The target, an Mth938-like domain-containing protein: MAVPKIDSYHFGMIVIDGRPYLRDVIIYPDRVEGKWWREEGHSVAPADVWEVLQSPPEVLVIGQGSAGRMEVPDETRQRLRQAGIEVIAEPTARACETYHRLCEKRRVVAALHLTC

The starting design, a 94-residue minibinder: SRGLLRNPVDDFIRWVEQVAEELGEDASPEQIRRIAESLAGDFFERMRVLKREFEEAVERGDEERIAELEAANSELFDEFERRIVRRLVERRRQ

Predicted structure:
């Protein structure tokens, strides 16, 4: 089974399997959630990754926006670690490259903030 | 750039296709491409400017400007969706 493939990422737009997304996304191994919403726009709370916590991947790649401005608080990192998830948080262009490198080798979820 | 890149016109073509599908418009591939080619350059140039302005505002810690740029980004997407819709509708007259 083929995992989702990122065709391109630009500030504010990502194309995955030929489909454009203009809002933040979560890429699961078997689908793309095209409307990733967070309570705080530049911070990832445990509630914002609840489904990830319920079905843990090996790796969660977090795209922190183009300038890396979106934070992943210690509380969230601890909850993910307790679930056995390796967290990689990077500016989104780099996060896309990390996802590409890992996605066929491991069970990876990517949560990507597309703008600032 | 790496292998995750960039086909700006191809990416814009997919957006035009998505809008056409949402409207129930049966536009040909050539009509879709023509619309995308007419809009994509302006779109990506304005996105490049927004990104640069955002990066500068972040560098100086200008939170008010950052909020303005977030709003401008949202408005830009809305503007271009409307322009795509208009071009799709107008193509019927040709």
């Amino acid at each position: 089974m083929a995992v989702p493939k990122i065709d391109s990422y630009h500030f504010g737009m990502i194309v995955i399997d030929g489909r454009p997304y203009l809002r933040d996304v979560i890429i699961y191994p078997d689908r793309v959630e095209g409307k990733w919403w967070r309570e705080e726009g530049h911070s990832v709370a445990p509630a914002d990754v609840w489904e990830v916590l319920q079905s843990p991947p090996e790796v969660l790649v977090i795209g922190q926006g183009s300038a890396g401005r979106m934070e992943v608080p210690d509380e969230t990192r601890q909850r993910l670690r307790q679930a056995g998830i390796e967290v990689i948080a990077e500016p989104t262009a780099r996060a896309c490259e990390t996802y590409h490198r890992l996605c066929e080798k491991r069970r990876v979820v990517a949560a990507l903030h597309l703008t600032c | 750039s790496r292998g995750l890149l960039r086909n700006p016109v191809d990416d814009f073509i997919r957006w035009v296709e998505q809008v056409a599908e949402e409207l129930g418009e049966d536009a040909s591939p050539e009509q879709i491409r023509r619309i995308a080619e007419s809009l994509a350059g302006d779109f990506f140039e304005r996105m490049r400017v927004l990104k640069r302005e955002f990066e500068e505002a972040v560098e100086r810690g200008d939170e008010e400007r950052i909020a303005e740029l977030e709003a401008a980004n949202s408005e830009l997407f809305d503007e271009f969706e409307r322009r795509i819709v208009r071009r799709l509708v107008e193509r019927r007259r040709q």

The site combined the target's strand residues S8, H10, M13, V15 and P20 with loop residues including F11, G12, G18, L22, R69 and C116. The binder faced it with three helices and an N-terminal loop. All structures and binding effects described here were computed, and none was measured. Each step edited the current lead, initially the starting design, and was compared with it.

## Step 1: S74E

Binder S74, in helix 3, had no steady contact with the target. With glutamate there, predicted binding was about the same, and the edit was dropped. E74 only grazed target R23, apparently too loosely for the opposite charges to pay off.

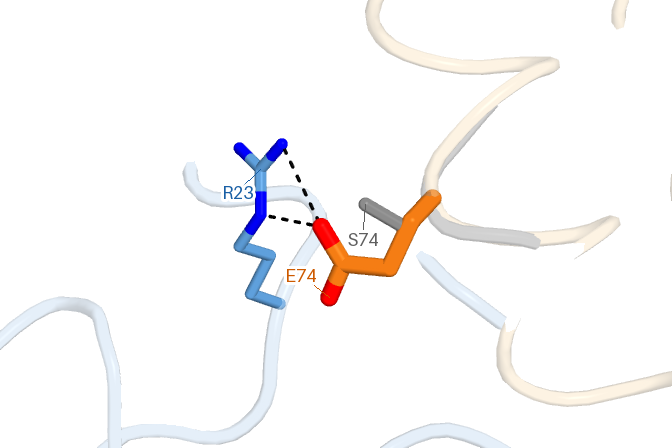
S74E near target R23, with the old side chain in gray, the new one in orange and target residues in blue. Each close-up shows one of several predicted models, with close polar atoms joined by dashes; only those that persist from model to model count as bonds in the text.

## Step 2: R2E and W15Y

Binder R2, in the loop, brushed target E97, while W15 in helix 1 packed against target M13 and L22. The pair made no appreciable difference to predicted binding and was not kept. E2 had no steady partner, and Y15 retained only L22. The pose shifted, with binder R6 reaching target D7 and binder Q18 hydrogen-bonding to target R19, so gains may have offset losses.

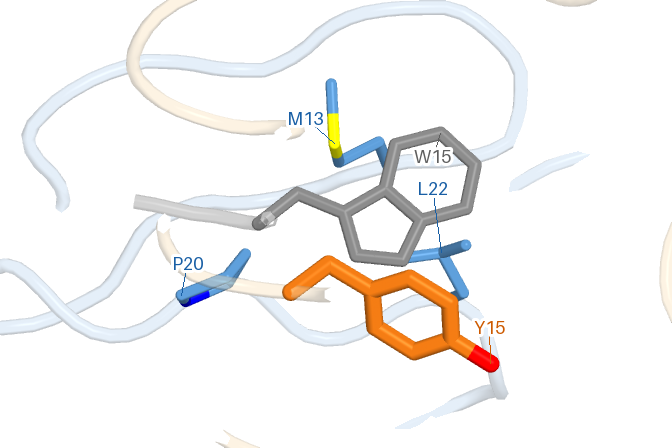
W15Y with target M13, P20 and L22.

## Step 3: E70S

Binder E70, in helix 3, rested against target C116. The modelled interface held level with serine, and the current lead stayed. S70 made no lasting target contact, which suggests that the glutamate's packing had contributed little.

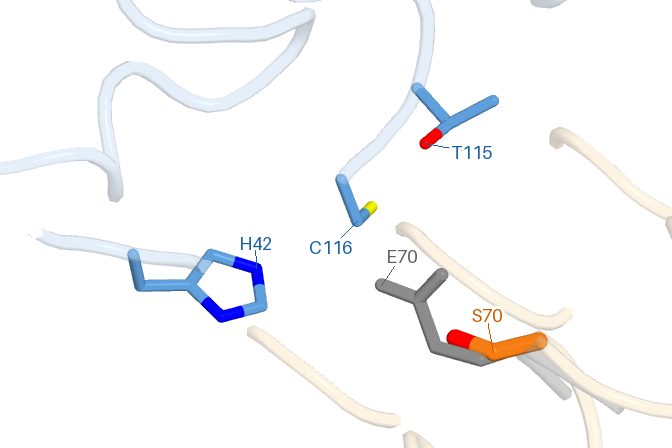
E70S with target H42, T115 and C116.

## Step 4: R14M and F44L

Binder R14 in helix 1 lay against target G18 and P20, and F44 in helix 2 against target H10. Together the edits were predicted to weaken binding, and they were discarded. No reliable pose emerged, so there were no new contacts to interpret. Losing the arginine, the aromatic ring or both could have been responsible.

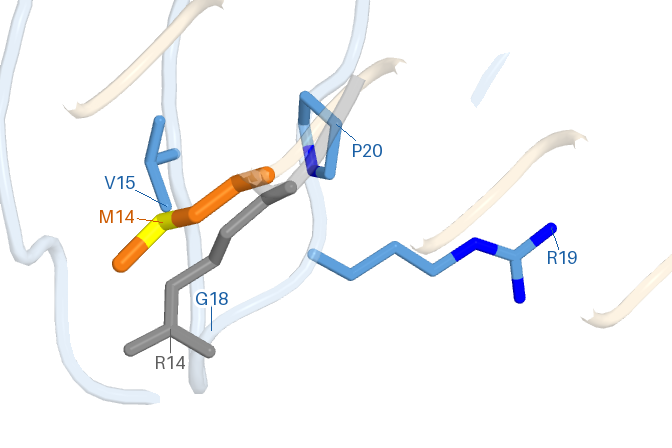
R14M with target V15, G18, R19 and P20.

## Step 5: F77Y

Binder F77, in helix 3, packed against target G12 and L22. The tyrosine variant was predicted to bind about as well and was not adopted. Y77 kept L22 but exchanged G12 for target R23, seemingly an even trade.

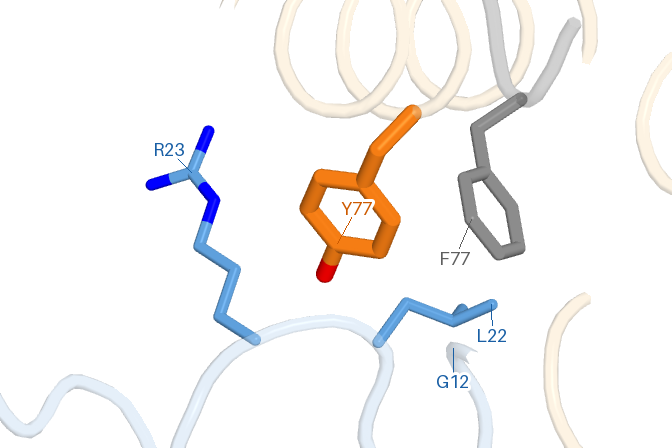
F77Y with target G12, L22 and R23.

## Step 6: D11E and F54L

Binder D11 in helix 1 hydrogen-bonded to target S8 and H10 and packed against H10 and V15. Binder F54 in helix 2 touched target C116. The modelled interface deteriorated sharply, and both edits were dropped. The complex could not be placed with confidence. A longer acid may have fitted poorly against the strand, or leucine may have left a gap at C116, but this step could not separate the two.

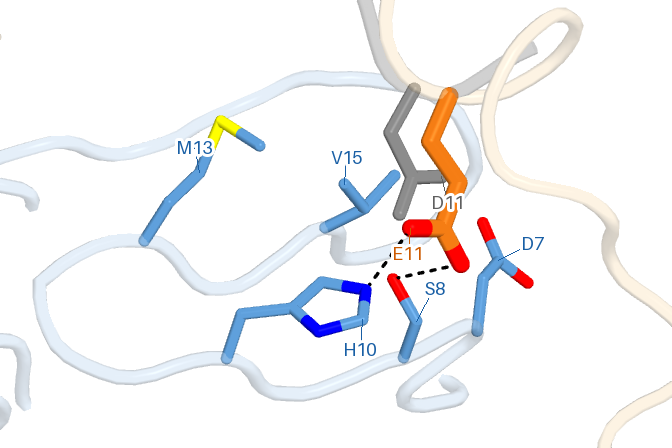
D11E with target S8, H10, M13 and V15.

## Step 7: L4P

Binder L4, in the loop, lay against target C96, E97 and H100. Proline left predicted binding essentially unchanged and was not retained. P4 gave up that patch and merely skimmed target Y9, so the loop's original contacts were probably dispensable.

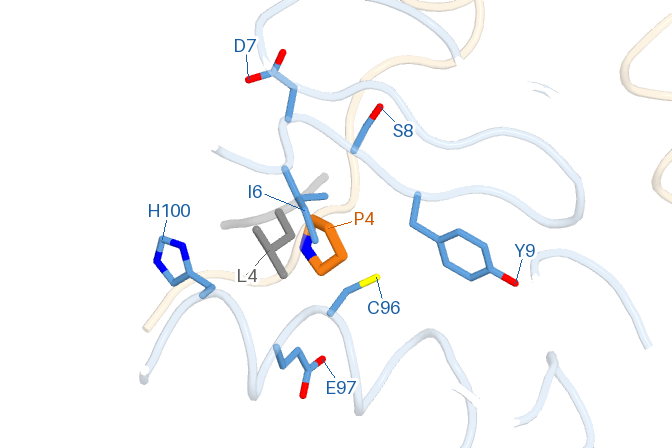
L4P with target Y9, C96, E97 and H100.

## Step 8: F77W

This edit enlarged binder F77, the helix 3 ring lying on target G12 and L22. The modelled interface neither improved nor deteriorated, so the starting design remained the current lead. W77 covered the same residues, suggesting that there was room for a larger ring but little to gain from it.

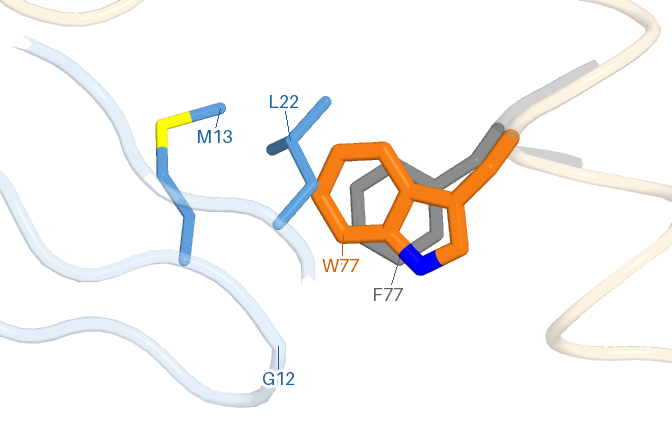
F77W with target G12, M13 and L22.

## Step 9: W15Y

Binder W15, which packed against target M13 and L22, was now changed on its own. Predicted binding stayed level, and the edit was set aside. Y15 touched target P20 and L22, while binder D78 gained a salt bridge to target R23. Tryptophan did not appear to be specifically required here.

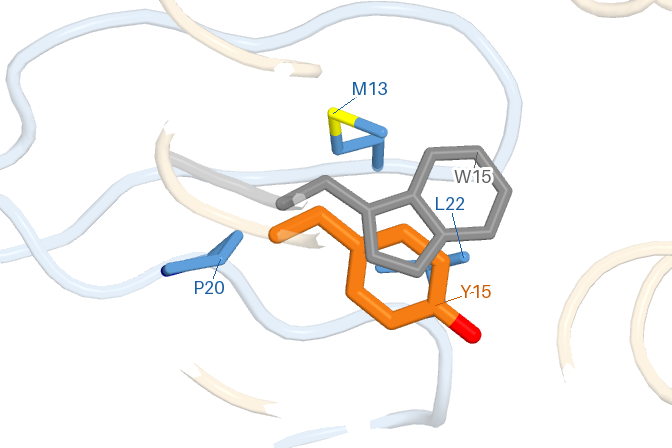
W15Y with target M13, P20 and L22.

## Step 10: D11S

Binder D11 hydrogen-bonded to target S8 and H10 and also pressed against H10 and V15. Serine was predicted to strengthen binding greatly, and this design became the current lead.

S11 preserved the hydrogen bonds to S8 and H10 and the packing on H10, losing only V15. The benefit therefore probably came from what was removed. A carboxylate is costly to strip of water, whereas a small, neutral hydroxyl can serve the same partners more cheaply. That would also fit the loss in step 6, although F54L clouded that comparison.

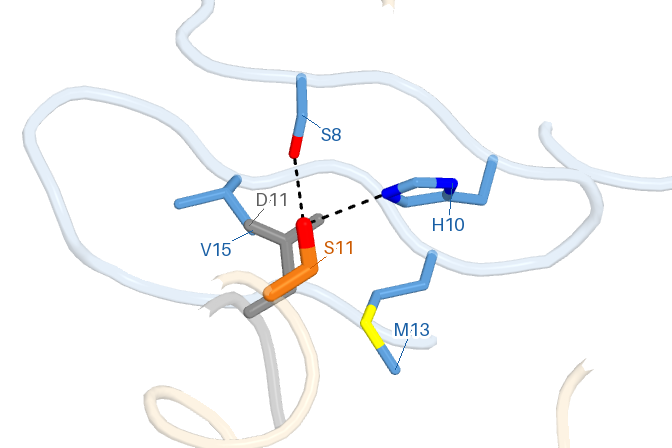
D11S with target S8, H10, M13 and V15.

## Step 11: Q18F

In the current lead, binder Q18 in helix 1 packed against target P20 and hydrogen-bonded to its backbone. The phenylalanine variant was predicted to bind more weakly and was rejected. F18 still touched P20, but its ring could not form the hydrogen bond. This spot likely suited a polar amide better than a bulky hydrophobe.

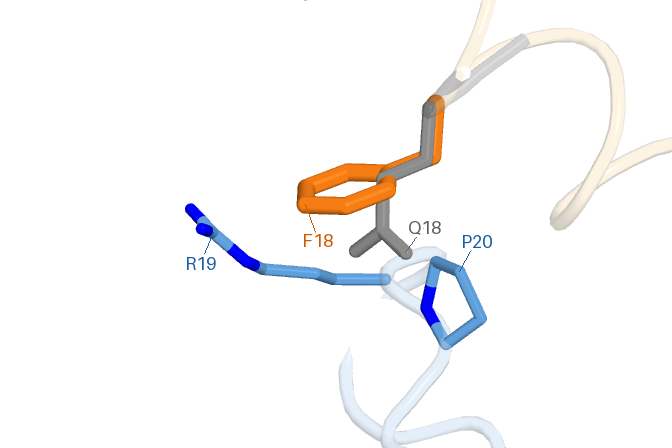
Q18F with target R19 and P20.

## Step 12: W15L and F77K

Two binder aromatics were replaced together: W15, on target M13 and L22, and F77, on target G12 and L22. The modelled interface improved, and both edits joined D11S in the current lead.

L15 kept the contact with M13. K77 packed against L22 and hydrogen-bonded to the backbones of G12 and L22, while binder I66 lost contact with target R69. Lysine can lay its carbon chain on a hydrophobic surface and offer its amine to backbone carbonyls, which none of the rings tried there did. That was a plausible source of the gain, but neither edit was tested alone, so the credit belonged to the pair.

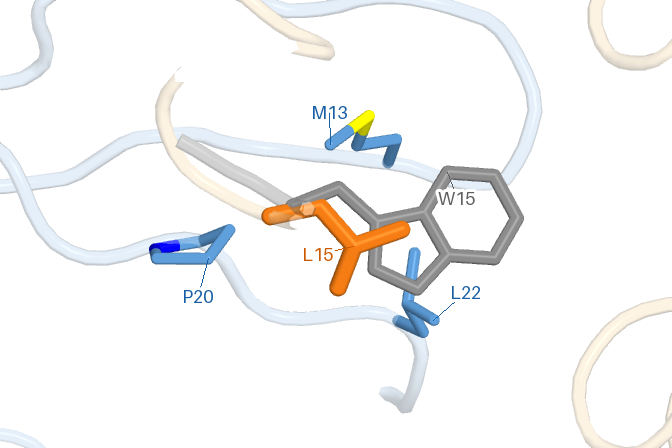
W15L with target M13, P20 and L22.

## Step 13: E59Q

Binder E59, in helix 2, had no consistent target partner. Removing its charge had no clear effect on predicted binding, and the current lead stood. Q59 likewise stayed off the target, probably too peripheral to matter. Elsewhere, binder S11 picked up packing on target H10, and binder K77 on target G12.

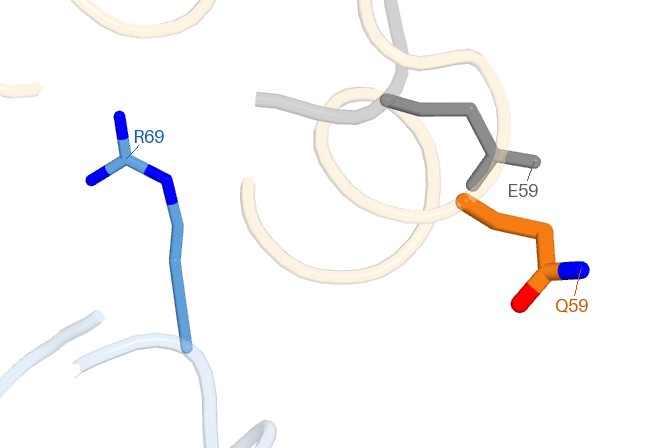
E59Q near target R69.

## Step 14: P8E

Binder P8, early in helix 1, made only glancing contact with target H10. Glutamate was predicted to strengthen binding and was carried forward into the current lead.

E8 also just brushed H10. Packing of binder S11 on H10 and binder K77 on target G12 appeared, but it had also appeared in step 13 without benefit, so the contacts did not explain the gain. Glutamate may have altered the start of the helix or the local electrostatics.

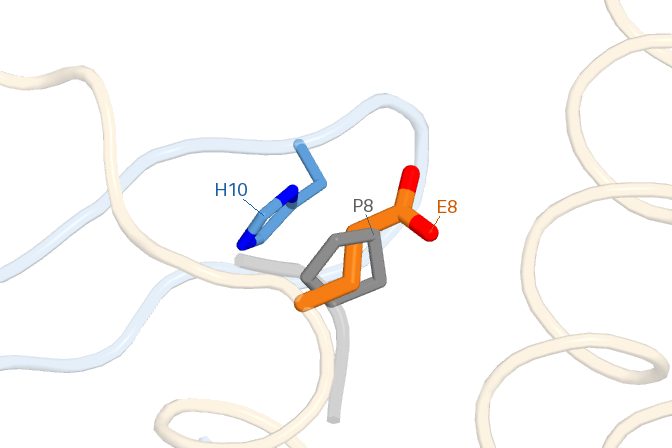
P8E near target H10.

## Step 15: Q18N

This edit shortened binder Q18, which lay against target P20. The variant was predicted to bind about as tightly as the current lead and was not kept. N18 still reached P20, suggesting that a shorter amide could do the same job.

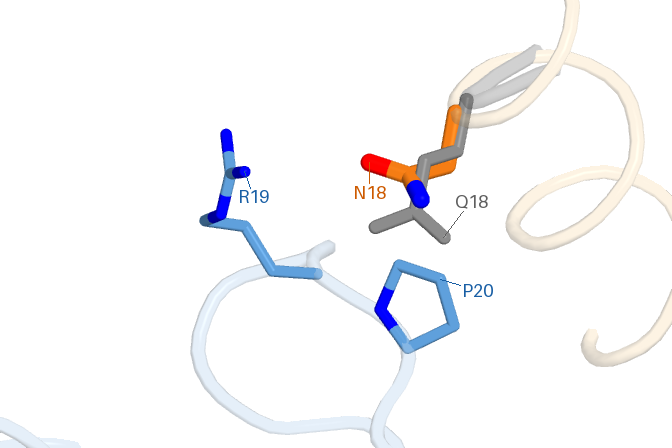
Q18N with target R19 and P20.

## Step 16: Q18F

Binder Q18, still resting on target P20, was changed to phenylalanine again, now alongside E8, L15 and K77. This design was predicted to bind far more weakly and was discarded.

F18 packed against target R19 and P20, and the pose shifted. Binder R14 left target G18 and P20 for D7, and binder S11 lost its packing on target H10. New polar links, from binder E70 to target H42 and binder D78 to target R23, did not compensate. The ring probably favored a placement that suited its neighbors poorly.

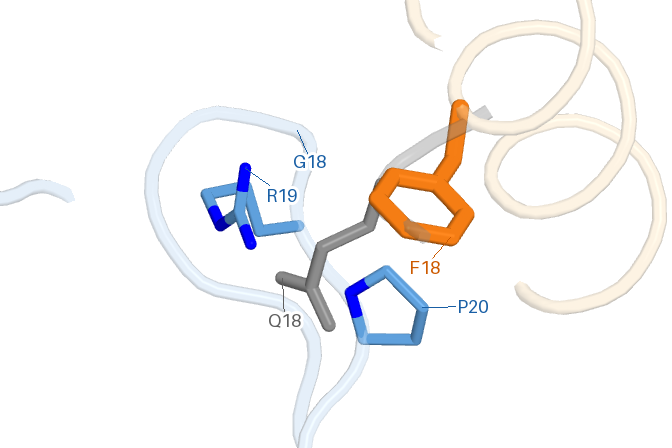
Q18F with target G18, R19 and P20.

## Step 17: K51D and E55K

In helix 2, binder K51 packed against target F11, and E55 lightly touched target S66 and C116. The double edit left the modelled interface about as good as before and was not adopted. D51 stayed on F11 and hydrogen-bonded to S66, while K55 packed against target S66 and A67. The edits preserved net charge and kept a lysine on this stretch of helix, which may explain the tolerance.

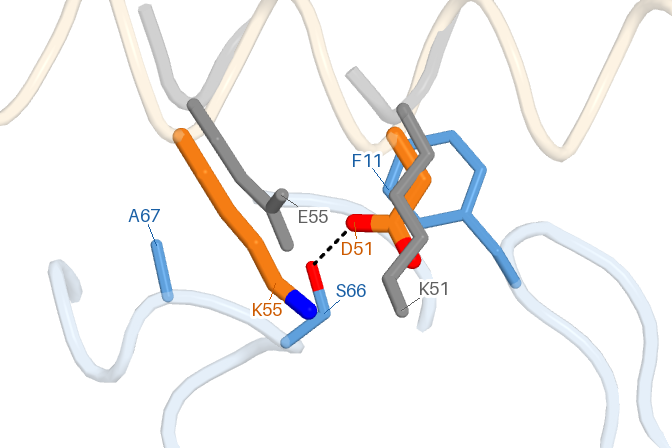
K51D and E55K with target F11, S66 and A67.

## Step 18: K51D

Binder K51, the lysine lying on target F11, was changed to aspartate with E55 left in place. The edit was predicted to weaken binding severely, and the current lead was retained.

The pose moved, and D51 hydrogen-bonded to target H10 and the backbone of target F11. Binder S11 lost its hydrogen bonds to target S8 and H10, and binder R14 came close to the like-charged target R19. Comparison with step 17 indicated that E55K had offset the damage, perhaps by avoiding a pair of acids one helical turn apart.

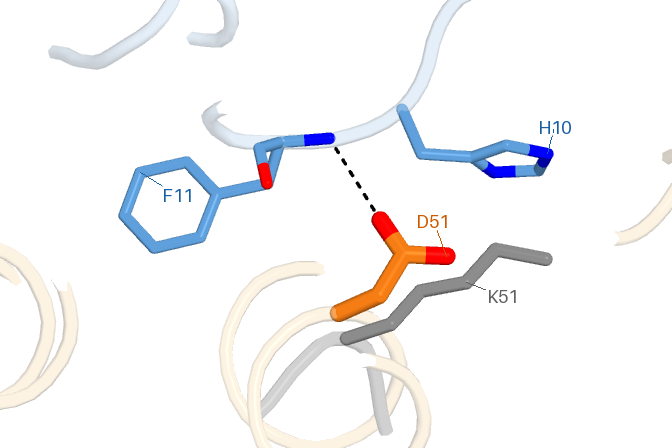
K51D with target H10 and F11.

## What this target wants from a binder

The best design came from step 14 and carried P8E, D11S, W15L and F77K. It had a confidently modelled interface and was predicted to bind far more tightly than the start.

Its sequence: SRGLLRNEVDSFIRLVEQVAEELGEDASPEQIRRIAESLAGDFFERMRVLKREFEEAVERGDEERIAELEAANSELKDEFERRIVRRLVERRRQ

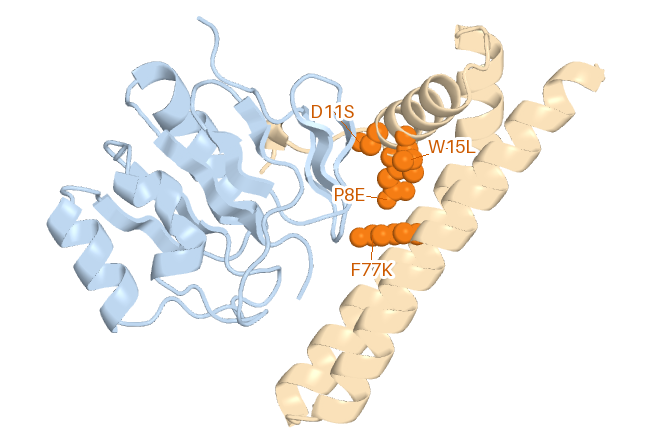
The final complex, with the target in pale blue, the binder in pale orange and the side chains that differ from the start as orange spheres.

Above all, the predictions favored a small, neutral hydrogen-bonding side chain at binder position 11, facing target S8 and H10. They also favored leucine at 15 on target M13, together with lysine at 77 reaching the backbones of target G12 and L22. Glutamate beat proline at 8 for unclear reasons, and either amide suited position 18 against target P20.

The rest of the modelled interface ran from binder R14 on target G18 and P20 through the packing face of helix 2. There, F44 met target H10 and M13, M47 and K51 met target F11, F54 met target F11 and C116, and V58 met target R69, which also formed a salt bridge with binder E63. R14, F44 and F54 were replaced only in pairs of edits that fared worse, so keeping them was the cautious reading.

The predictions disfavored an acid at binder position 11, phenylalanine at 18, and aspartate at 51 without lysine at 55. Swapping one aromatic for another at 15 or 77 brought no predicted benefit, nor did the edits tried in the N-terminal loop or at 59, 70 and 74.